Nanobody mutations against a PIN domain-containing protein

The surface that the nanobody covered on this target, a PIN domain-containing protein from Alphaproteobacteria, was built from several helices and their neighbouring loops. It combined a hydrophobic patch, a polar middle stretch and charged side chains of both signs. All structures and effects on binding described here came from computation, and none was measured.

Target sequence: MKALDHLTLEQLEKDVWPDPNCTSHVVTTCHQLRKKRIGDFCVEDLRIMLSQSIGVQYLLPKAIEILRENPFAEGDFFEGDLLVAVSRHPENASLLASQDRDHLRIACVTAVKSRDPTLRGSDLSLVESLIRKLDGNTCK

Starting nanobody: DVQLQESGGGLVQAGGSLRLSCAASGSSISDYYVGWWRQAPGKEREFVARIRIDGKTKLADSVKGRFTISIDSAENTLALQMNRLKPEDTAVYYCFAYDYNDYWGQGTQVTVSS

Structure prediction before any mutation:
Amino acid sequence: MKALDHLTLEQLEKDVWPDPNCTSHVVTTCHQLRKKRIGDFCVEDLRIMLSQSIGVQYLLPKAIEILRENPFAEGDFFEGDLLVAVSRHPENASLLASQDRDHLRIACVTAVKSRDPTLRGSDLSLVESLIRKLDGNTCK
Amino acid sequence: DVQLQESGGGLVQAGGSLRLSCAASGSSISDYYVGWWRQAPGKEREFVARIRIDGKTKLADSVKGRFTISIDSAENTLALQMNRLKPEDTAVYYCFAYDYNDYWGQGTQVTVSS
């Protein structure tokens, strides 16, 4: 059987969230995605859950597979929004096996070197900061 | 949109305690990924602690066992209880919240003298 792709985050984490009390789009969407097979996650599903640091153990490696092929993979917002969502939470890098950390670093460096117009300003700064944290952890 | 304002910083002796508070307005703080980052002079911002929208917390290894993060939904506030403070905890502490946009407070200075 290939991977954990037939399982949901509820099954993988053994944690069923109570029904949400609010109607926020982010909260509602994250609750729905808890019940979706992780093999069915599209780029936007990964973007929103990783932006909220939910399911990181299982979803971050999947995002890195996508980012290896295209550092500018796009969810619903802009080219590179998946990488930006990952970069917002550099503290999650400690959860990665060393191979995935290396792949993420390469994707980040590729994105920074291209200077893509859609990845500018504070988004670029987030990616640069993540590179430094990945380099620091590698050297330490 | 959410607006954030920190309070509770100050000067304290090593081994002492401080409680930082972050008042949220405009929206319910429980709808956001929220937390605290800090920045010491000449250093990059550093993760301290956060709460996910499901209520699960994470603390940086450097503060585990000393700091506690919590939300008071009724008061719409985020708190950081800091115990056994060390000089290396000296920094400006920033409250943050995230949905599609980043929201940051103005920061509050914490100074720990040896």
């Amino acid at each position: 059987m290939k991977a954990l792709d037939h399982l949901t985050l509820e099954q993988l984490e053994k944690d069923v969230w109570p029904d949400p009390n609010c109607t926020s789009h982010v909260v509602t969407t994250c609750h729905q995605l808890r019940k979706k097979r992780i093999g069915d996650f599209c780029v936007e599903d990964l973007r929103i859950m990783l932006s909220q640091s939910i399911g990181v153990q299982y979803l971050l490696p999947k995002a890195i597979e996508i980012l290896r092929e295209n550092p500018f993979a796009e969810g619903d917002f802009f080219e590179g929004d998946l990488l930006v969502a990952v970069s917002r939470h550099p503290e999650n890098a400690s959860l990665l096996a060393s191979q995935d950390r290396d792949h993420l670093r390469i994707a980040c460096v590729t994105a920074v070197k291209s200077r893509d117009p859609t990845l500018r300003g504070s988004d670029l700064s987030l990616v640069e900061s993540l590179i430094r944290k990945l380099d620091g952890n590698t050297c330490k | 949109d959410v607006q954030l304002q920190e309070s509770g910083g100050g000067l304290v002796q090593a081994g002492g305690s401080l409680r930082l508070s972050c008042a949220a307005s405009g929206s319910s703080i429980s709808d956001y990924y929220v937390g605290w980052w800090r920045q010491a002079p000449g250093k990059e911002r550093e993760f301290v602690a956060r709460i996910r929208i499901d209520g699960k917390t994470k603390l940086a290894d450097s503060v585990k066992g000393r700091f506690t993060i919590s939300i008071d939904s009724a008061e719409n506030t985020l708190a950081l209880q800091m115990n056994r403070l060390k000089p290396e905890d000296t920094a400006v502490y920033y409250c943050f919240a995230y949905d599609y946009n980043d929201y940051w407070g103005q920061g509050t200075q914490v100074t720990v003298s040896s």

Residues are numbered sequentially along each chain, without an antibody numbering scheme. In the starting model, the binder's Ile53 in CDR2 lay on the hydrophobic patch, formed by target Trp17, Val27, Cys30 and Ile54. Binder Tyr33 in CDR1 rested against target Gln52, Ser53 and His89, while CDR3 reached target Phe77 and Arg88. Framework residues also took part. Each step mutated the reference, meaning the best design so far, and was compared with it.

Step 1 combined S28T in CDR1 with Y100G in CDR3, and predicted binding was much weaker. Binder Ser28 had made no lasting contact, whereas Tyr100 had hydrogen-bonded to target His25 and lain against Val26, Arg47 and Phe77. The variant could not be placed reliably, so its contacts were unknown. Losing the ring may have been costly in this particular background, but the two mutations were not separated. The starting design remained the reference.

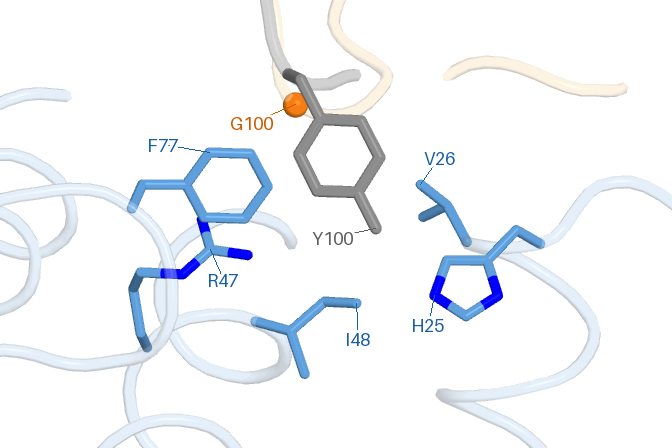
Y100G laid onto the reference pose near target His25, Val26, Arg47 and Phe77, with the old side chain gray, the new one orange and target residues blue. Each close-up shows one of several predicted models, with close polar atoms joined by dashes; the discussion ignores those that don't recur across predictions.

Step 2 paired I53F with Y98Q and came out far behind in the prediction. Binder Ile53 had occupied the hydrophobic patch, and Tyr98 in CDR3 had leaned on target Ser51 and Arg88. No dependable binding mode emerged. Phenylalanine may have been too bulky for the patch, or glutamine may have lacked the flat face that tyrosine offered the arginine. Neither mutation was kept.

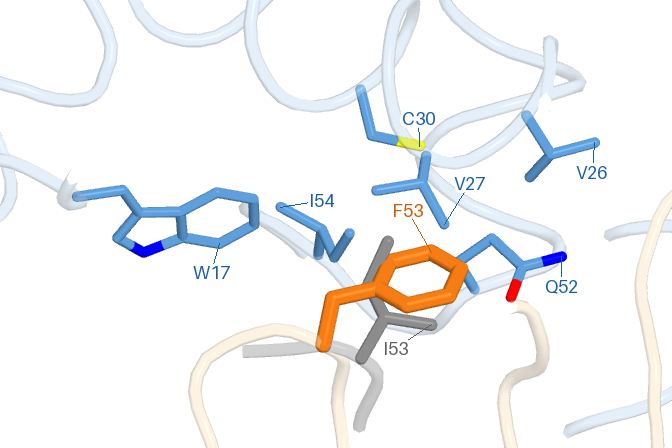
I53F beside target Trp17, Val27, Cys30 and Ile54.

In step 3, I53F came with Y98W, and predicted affinity was again far lower. The model gave no trustworthy replacement for the contacts at the patch or at target Arg88. Keeping an aromatic ring at binder position 98 had not rescued the design. That cast suspicion on the shared Phe53, although the larger tryptophan could have fitted poorly too. The reference was unchanged.

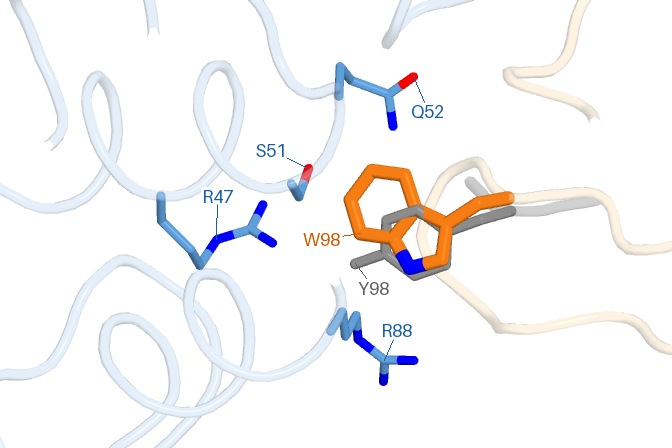
Y98W laid onto the reference pose among target Arg47, Ser51, Gln52 and Arg88.

Step 4, R50G in CDR2 with D102G in CDR3, was predicted to improve binding greatly. Binder Arg50 had only grazed target Ser53, and Gly50 made no steady contact. Asp102 had formed a salt bridge with target Arg88, which Gly102 scarcely reached. Elsewhere, binder Tyr33, Tyr98 and Asp99 gained backbone hydrogen bonds to target Gln52. Binder Tyr33 lost its hydrogen bond to target His89, Lys58 lost its bond to the Glu91 backbone, and Tyr100 came off His25. Removing side chains perhaps let the loops settle around Gln52, outweighing the lost salt bridge. The pair shared the credit and became the new reference.

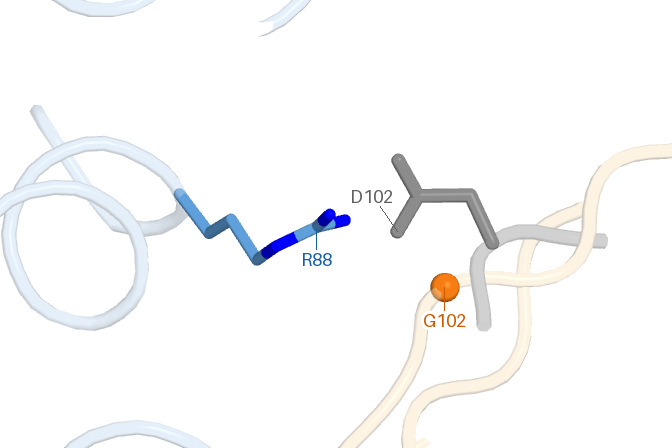
D102G next to target Arg88.

Predicted binding fell sharply in step 5, which introduced Y33R and Y100I. Binder Tyr33 had covered target Gln52, Ser53 and His89, and Tyr100 had touched Val26 and Phe77. The variant's position on the target was too uncertain to read contacts from. A flexible, charged arginine was plausibly a poor substitute for the central ring at 33, though the branched Ile100 may have contributed. Both were dropped.

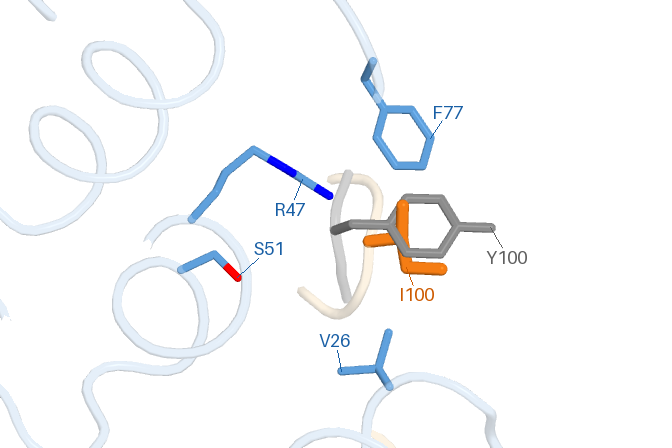
Y100I laid onto the reference pose near target Val26 and Phe77.

With D31E and I53T in step 6, predicted affinity was much lower. Binder Asp31 had touched target Cys22 and Ser24, but Glu31 kept only Ser24. Thr53 held on to target Val27 and lost Trp17, Cys30 and Ile54, suggesting that a small, polar side chain left the patch poorly covered. Farther away, binder Glu44 lost its hydrogen bond to target Ser129 and sat near the like-charged Glu128, while Asp99 lost its backbone bond to Gln52. The reference stood.

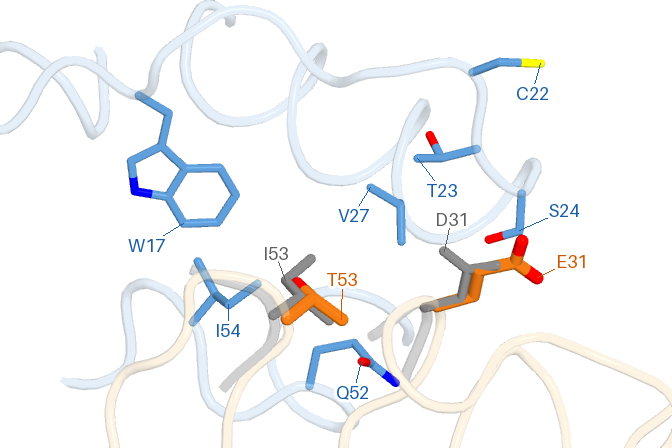
I53T and D31E with target Trp17, Cys22, Ser24, Val27 and Ile54.

Step 7 made D54S and Y98N, which were predicted to impair binding severely. Binder Asp54 in CDR2 had lain against target Trp17, close to the like-charged Asp15. Tyr98 had rested on target Arg88 and His89, with a backbone bond to Gln52. No reliable complex was obtained. Any relief of charge repulsion was apparently outweighed, perhaps because asparagine could not cover what the tyrosine had. The pair was discarded.

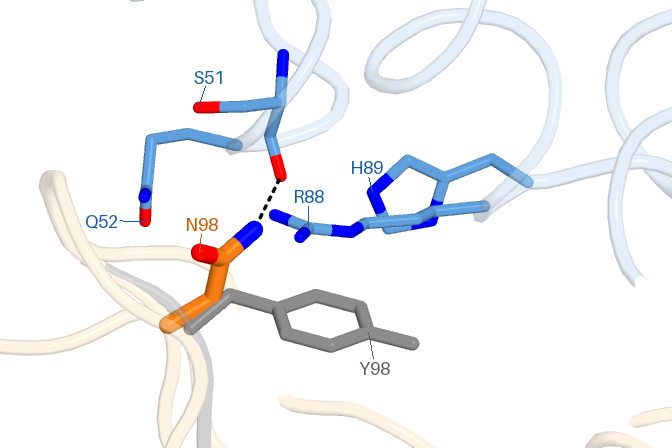
Y98N among target Ser51, Gln52, Arg88 and His89.

The variant of step 8, D54L with D99N, came out far behind in the prediction and had no well-defined pose. Binder Asp54 had sat by target Trp17 and Asp15, and Asp99 had made a backbone bond to Gln52. Leucine might have suited the tryptophan, and asparagine retained the backbone groups, so the old contacts did not explain the loss. Both aspartates stayed.

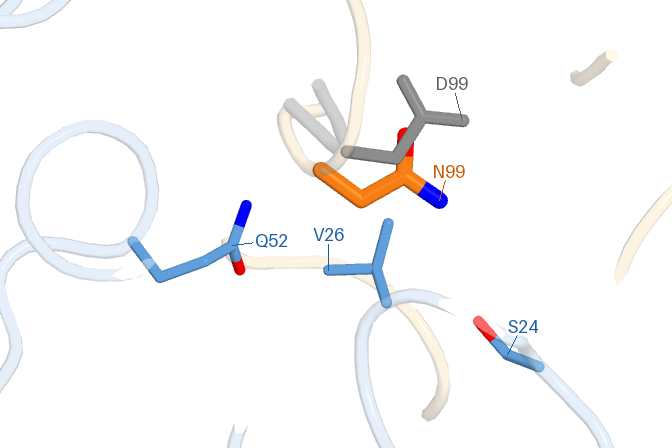
D99N laid onto the reference pose near target Ser24, Val26 and Gln52.

Step 9 brought S28T and I53L, and predicted binding was stronger. Binder Thr28, like the serine, made no steady contact. Leu53 kept target Trp17, Cys30 and Ile54 and exchanged Val27 for Gln52. In CDR1, binder Asp31 gained a hydrogen bond to target Ser24 and a contact with Val27, and Tyr32 took over Val26 from Tyr100. Binder Asp99 lost its backbone bond to target Gln52. Leucine branches farther from the backbone than isoleucine and may have made room for CDR1, though a role for Thr28 could not be excluded. Both were carried forward.

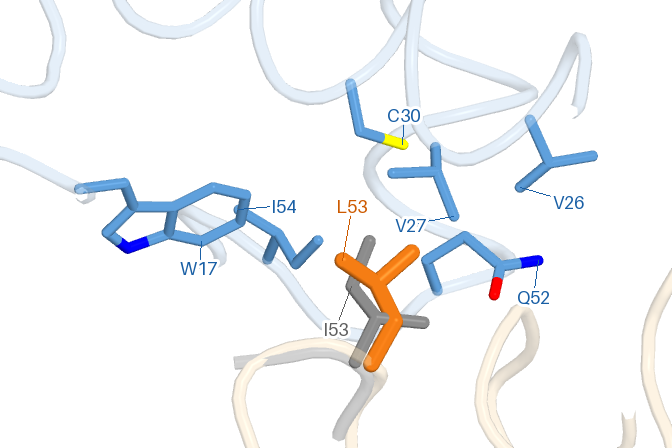
I53L among target Trp17, Val27, Cys30, Gln52 and Ile54.

For step 10, Y33L with Y100M, predicted affinity was far lower. Binder Tyr33 had spanned target Gln52, Ser53 and His89, while Tyr100 by then touched only Phe77. The variant could not be placed with confidence. Tyr33 had more to lose, which made it the likelier cause, since leucine lacks a broad ring to lay over these polar residues. The reference was retained.

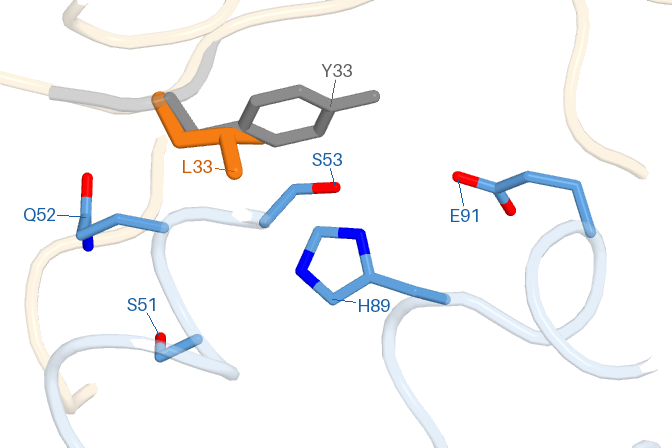
Y33L laid onto the reference pose beside target Gln52, Ser53 and His89.

Step 11 joined Y33L to R52L and was predicted to impair binding heavily. Besides the Tyr33 contacts, this put at stake binder Arg52, which had hydrogen-bonded to the backbone of target Ser53 and lain along Ser53 and Ile54. No credible pose was found. A leucine side chain could not donate that bond, although Y33L alone might have accounted for the result. Neither was adopted.

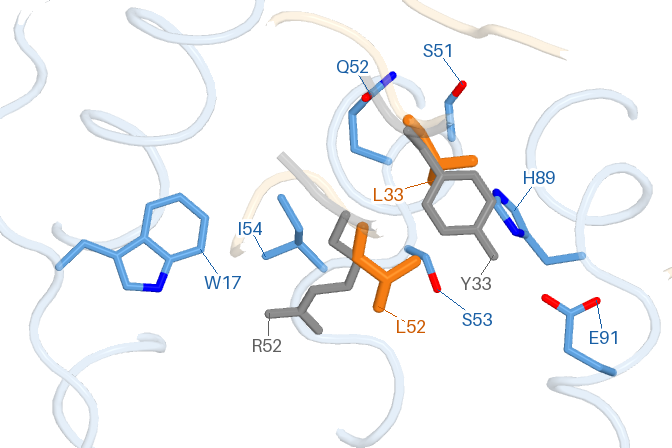
Y33L and R52L laid onto the reference pose around target Gln52, Ser53, Ile54 and His89.

In step 12, the reversion L53I with G102E came out behind in the prediction. Binder Ile53 regained target Val27 and left Gln52. Glu102 formed a salt bridge with target Arg88, which glycine had hardly touched, but also approached the like-charged Asp123. Binder Tyr100 gained a hydrogen bond to target His25 and contacts with Val26 and Ile48. Meanwhile binder Asp31 lost its bond to target Ser24, Tyr32 left Val26, and Tyr98 lost a bond to the Arg88 backbone. The salt bridge apparently did not repay these losses, so Leu53 and Gly102 remained.

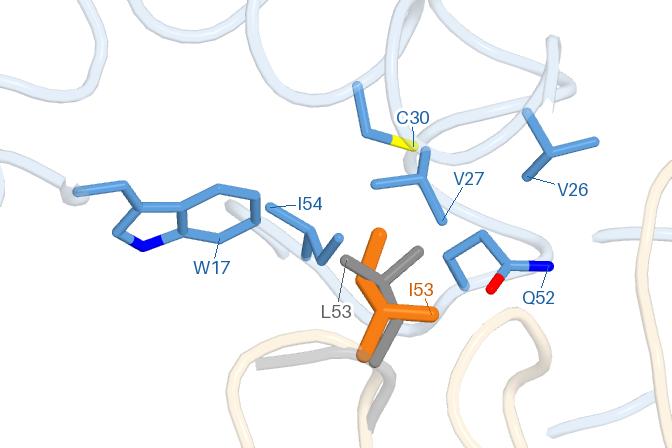
L53I among target Trp17, Val27, Cys30, Gln52 and Ile54.

Step 13 changed CDR2 with R52Y and K56R, and predicted binding was much weaker. Binder Arg52 had bonded to the target Ser53 backbone, and Lys56 had formed a salt bridge with target Asp15. The variant's placement was unreliable. Because Arg56 preserved the positive charge, the rigid, neutral Tyr52 seemed the likelier cause. Both mutations were set aside.

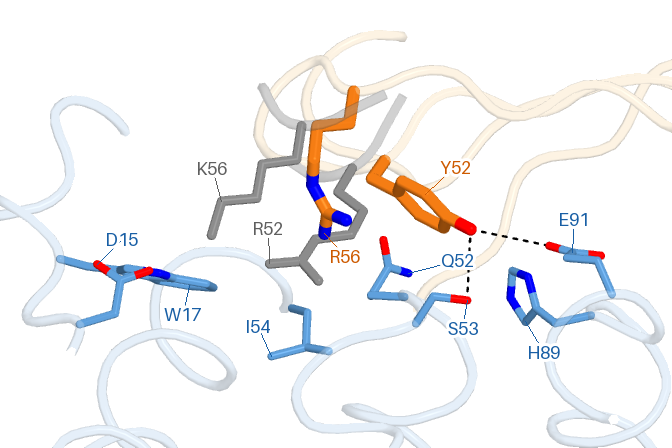
R52Y and K56R near target Asp15, Trp17, Ser53 and Ile54.

Predicted affinity was higher in step 14, which made Y100G and G102A. Binder Tyr100 had touched target Phe77, whereas Gly100 made a backbone hydrogen bond to target Arg88. Ala102 rested against that same arginine, more fully than glycine had. Small residues may have let CDR3 close around Arg88 without bringing a negative charge near Asp123. Y100G had been part of a large predicted loss in step 1, when the tyrosine had more contacts and positions 50, 53 and 102 differed, so its effect appeared to depend on context. This variant became the reference.

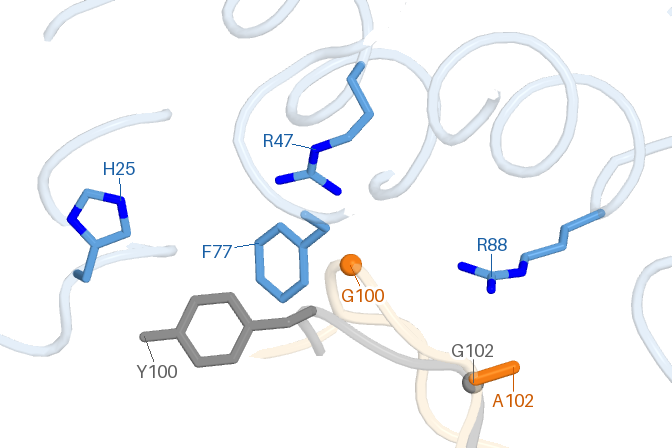
Y100G and G102A with target His25, Arg47, Phe77 and Arg88.

Step 15, L53R with A102P, came out far behind in the prediction. Binder Leu53 had covered target Trp17, Cys30 and Ile54, and Ala102 had touched Arg88. No dependable pose remained. Arginine would have put a charge on the hydrophobic patch, and proline may have distorted CDR3. Neither was kept.

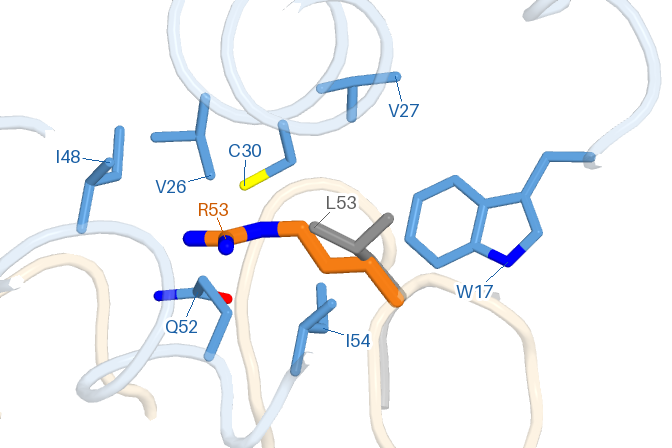
L53R laid onto the reference pose among target Trp17, Val27, Cys30 and Ile54.

The best design overall was that of step 14, carrying S28T, R50G, I53L, Y100G and D102A relative to the start. Its predicted binding was far stronger than the starting design's, and its interface was modelled with confidence.

Final nanobody: DVQLQESGGGLVQAGGSLRLSCAASGSTISDYYVGWWRQAPGKEREFVAGIRLDGKTKLADSVKGRFTISIDSAENTLALQMNRLKPEDTAVYYCFAYDGNAYWGQGTQVTVSS

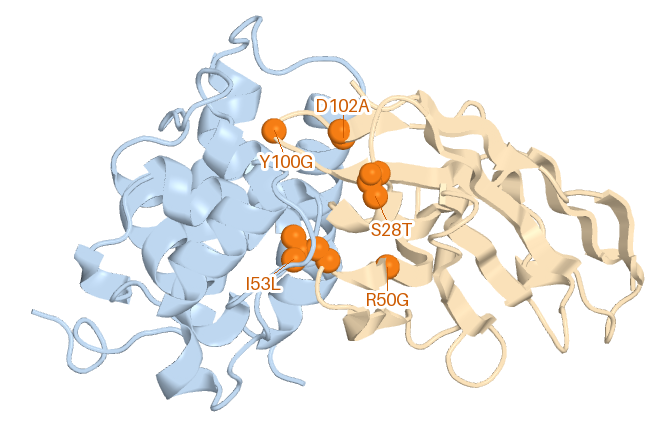
The final complex, with the target pale blue, the binder pale orange and side chains that differ from the start as orange spheres.

Mutations always came in pairs, so preferences at single positions remained inferences. The predictions favored a medium-sized aliphatic residue, preferably leucine, at binder position 53 against target Trp17, Cys30 and Ile54. They favored tyrosine at 33 over target Gln52, Ser53 and His89, tyrosine at 98 against Arg88 and His89, and arginine at 52 to bond with the Ser53 backbone. Glycine at 50, and then glycine at 100 with alanine at 102, accompanied a fit rich in backbone hydrogen bonds, in which binder Asp99 reached target Ser51 and Arg88.

At the rim, the favored design paired binder Asp31 with target Ser24, Tyr32 with Val26, Asp54 with Trp17 and Lys56 with Asp15. Its framework, never mutated, set Trp37 on target Pro90 and Leu126, Phe47 on Glu91, and Glu44 and Lys58 in salt bridges with Arg132 and Glu91, respectively. The predictions disfavored designs with an aromatic, polar or charged residue at 53, with Tyr33, Arg52, Asp54 or Tyr98 replaced, or with proline at 102. They also gave no support for an acidic residue at 102, despite its salt bridge to target Arg88.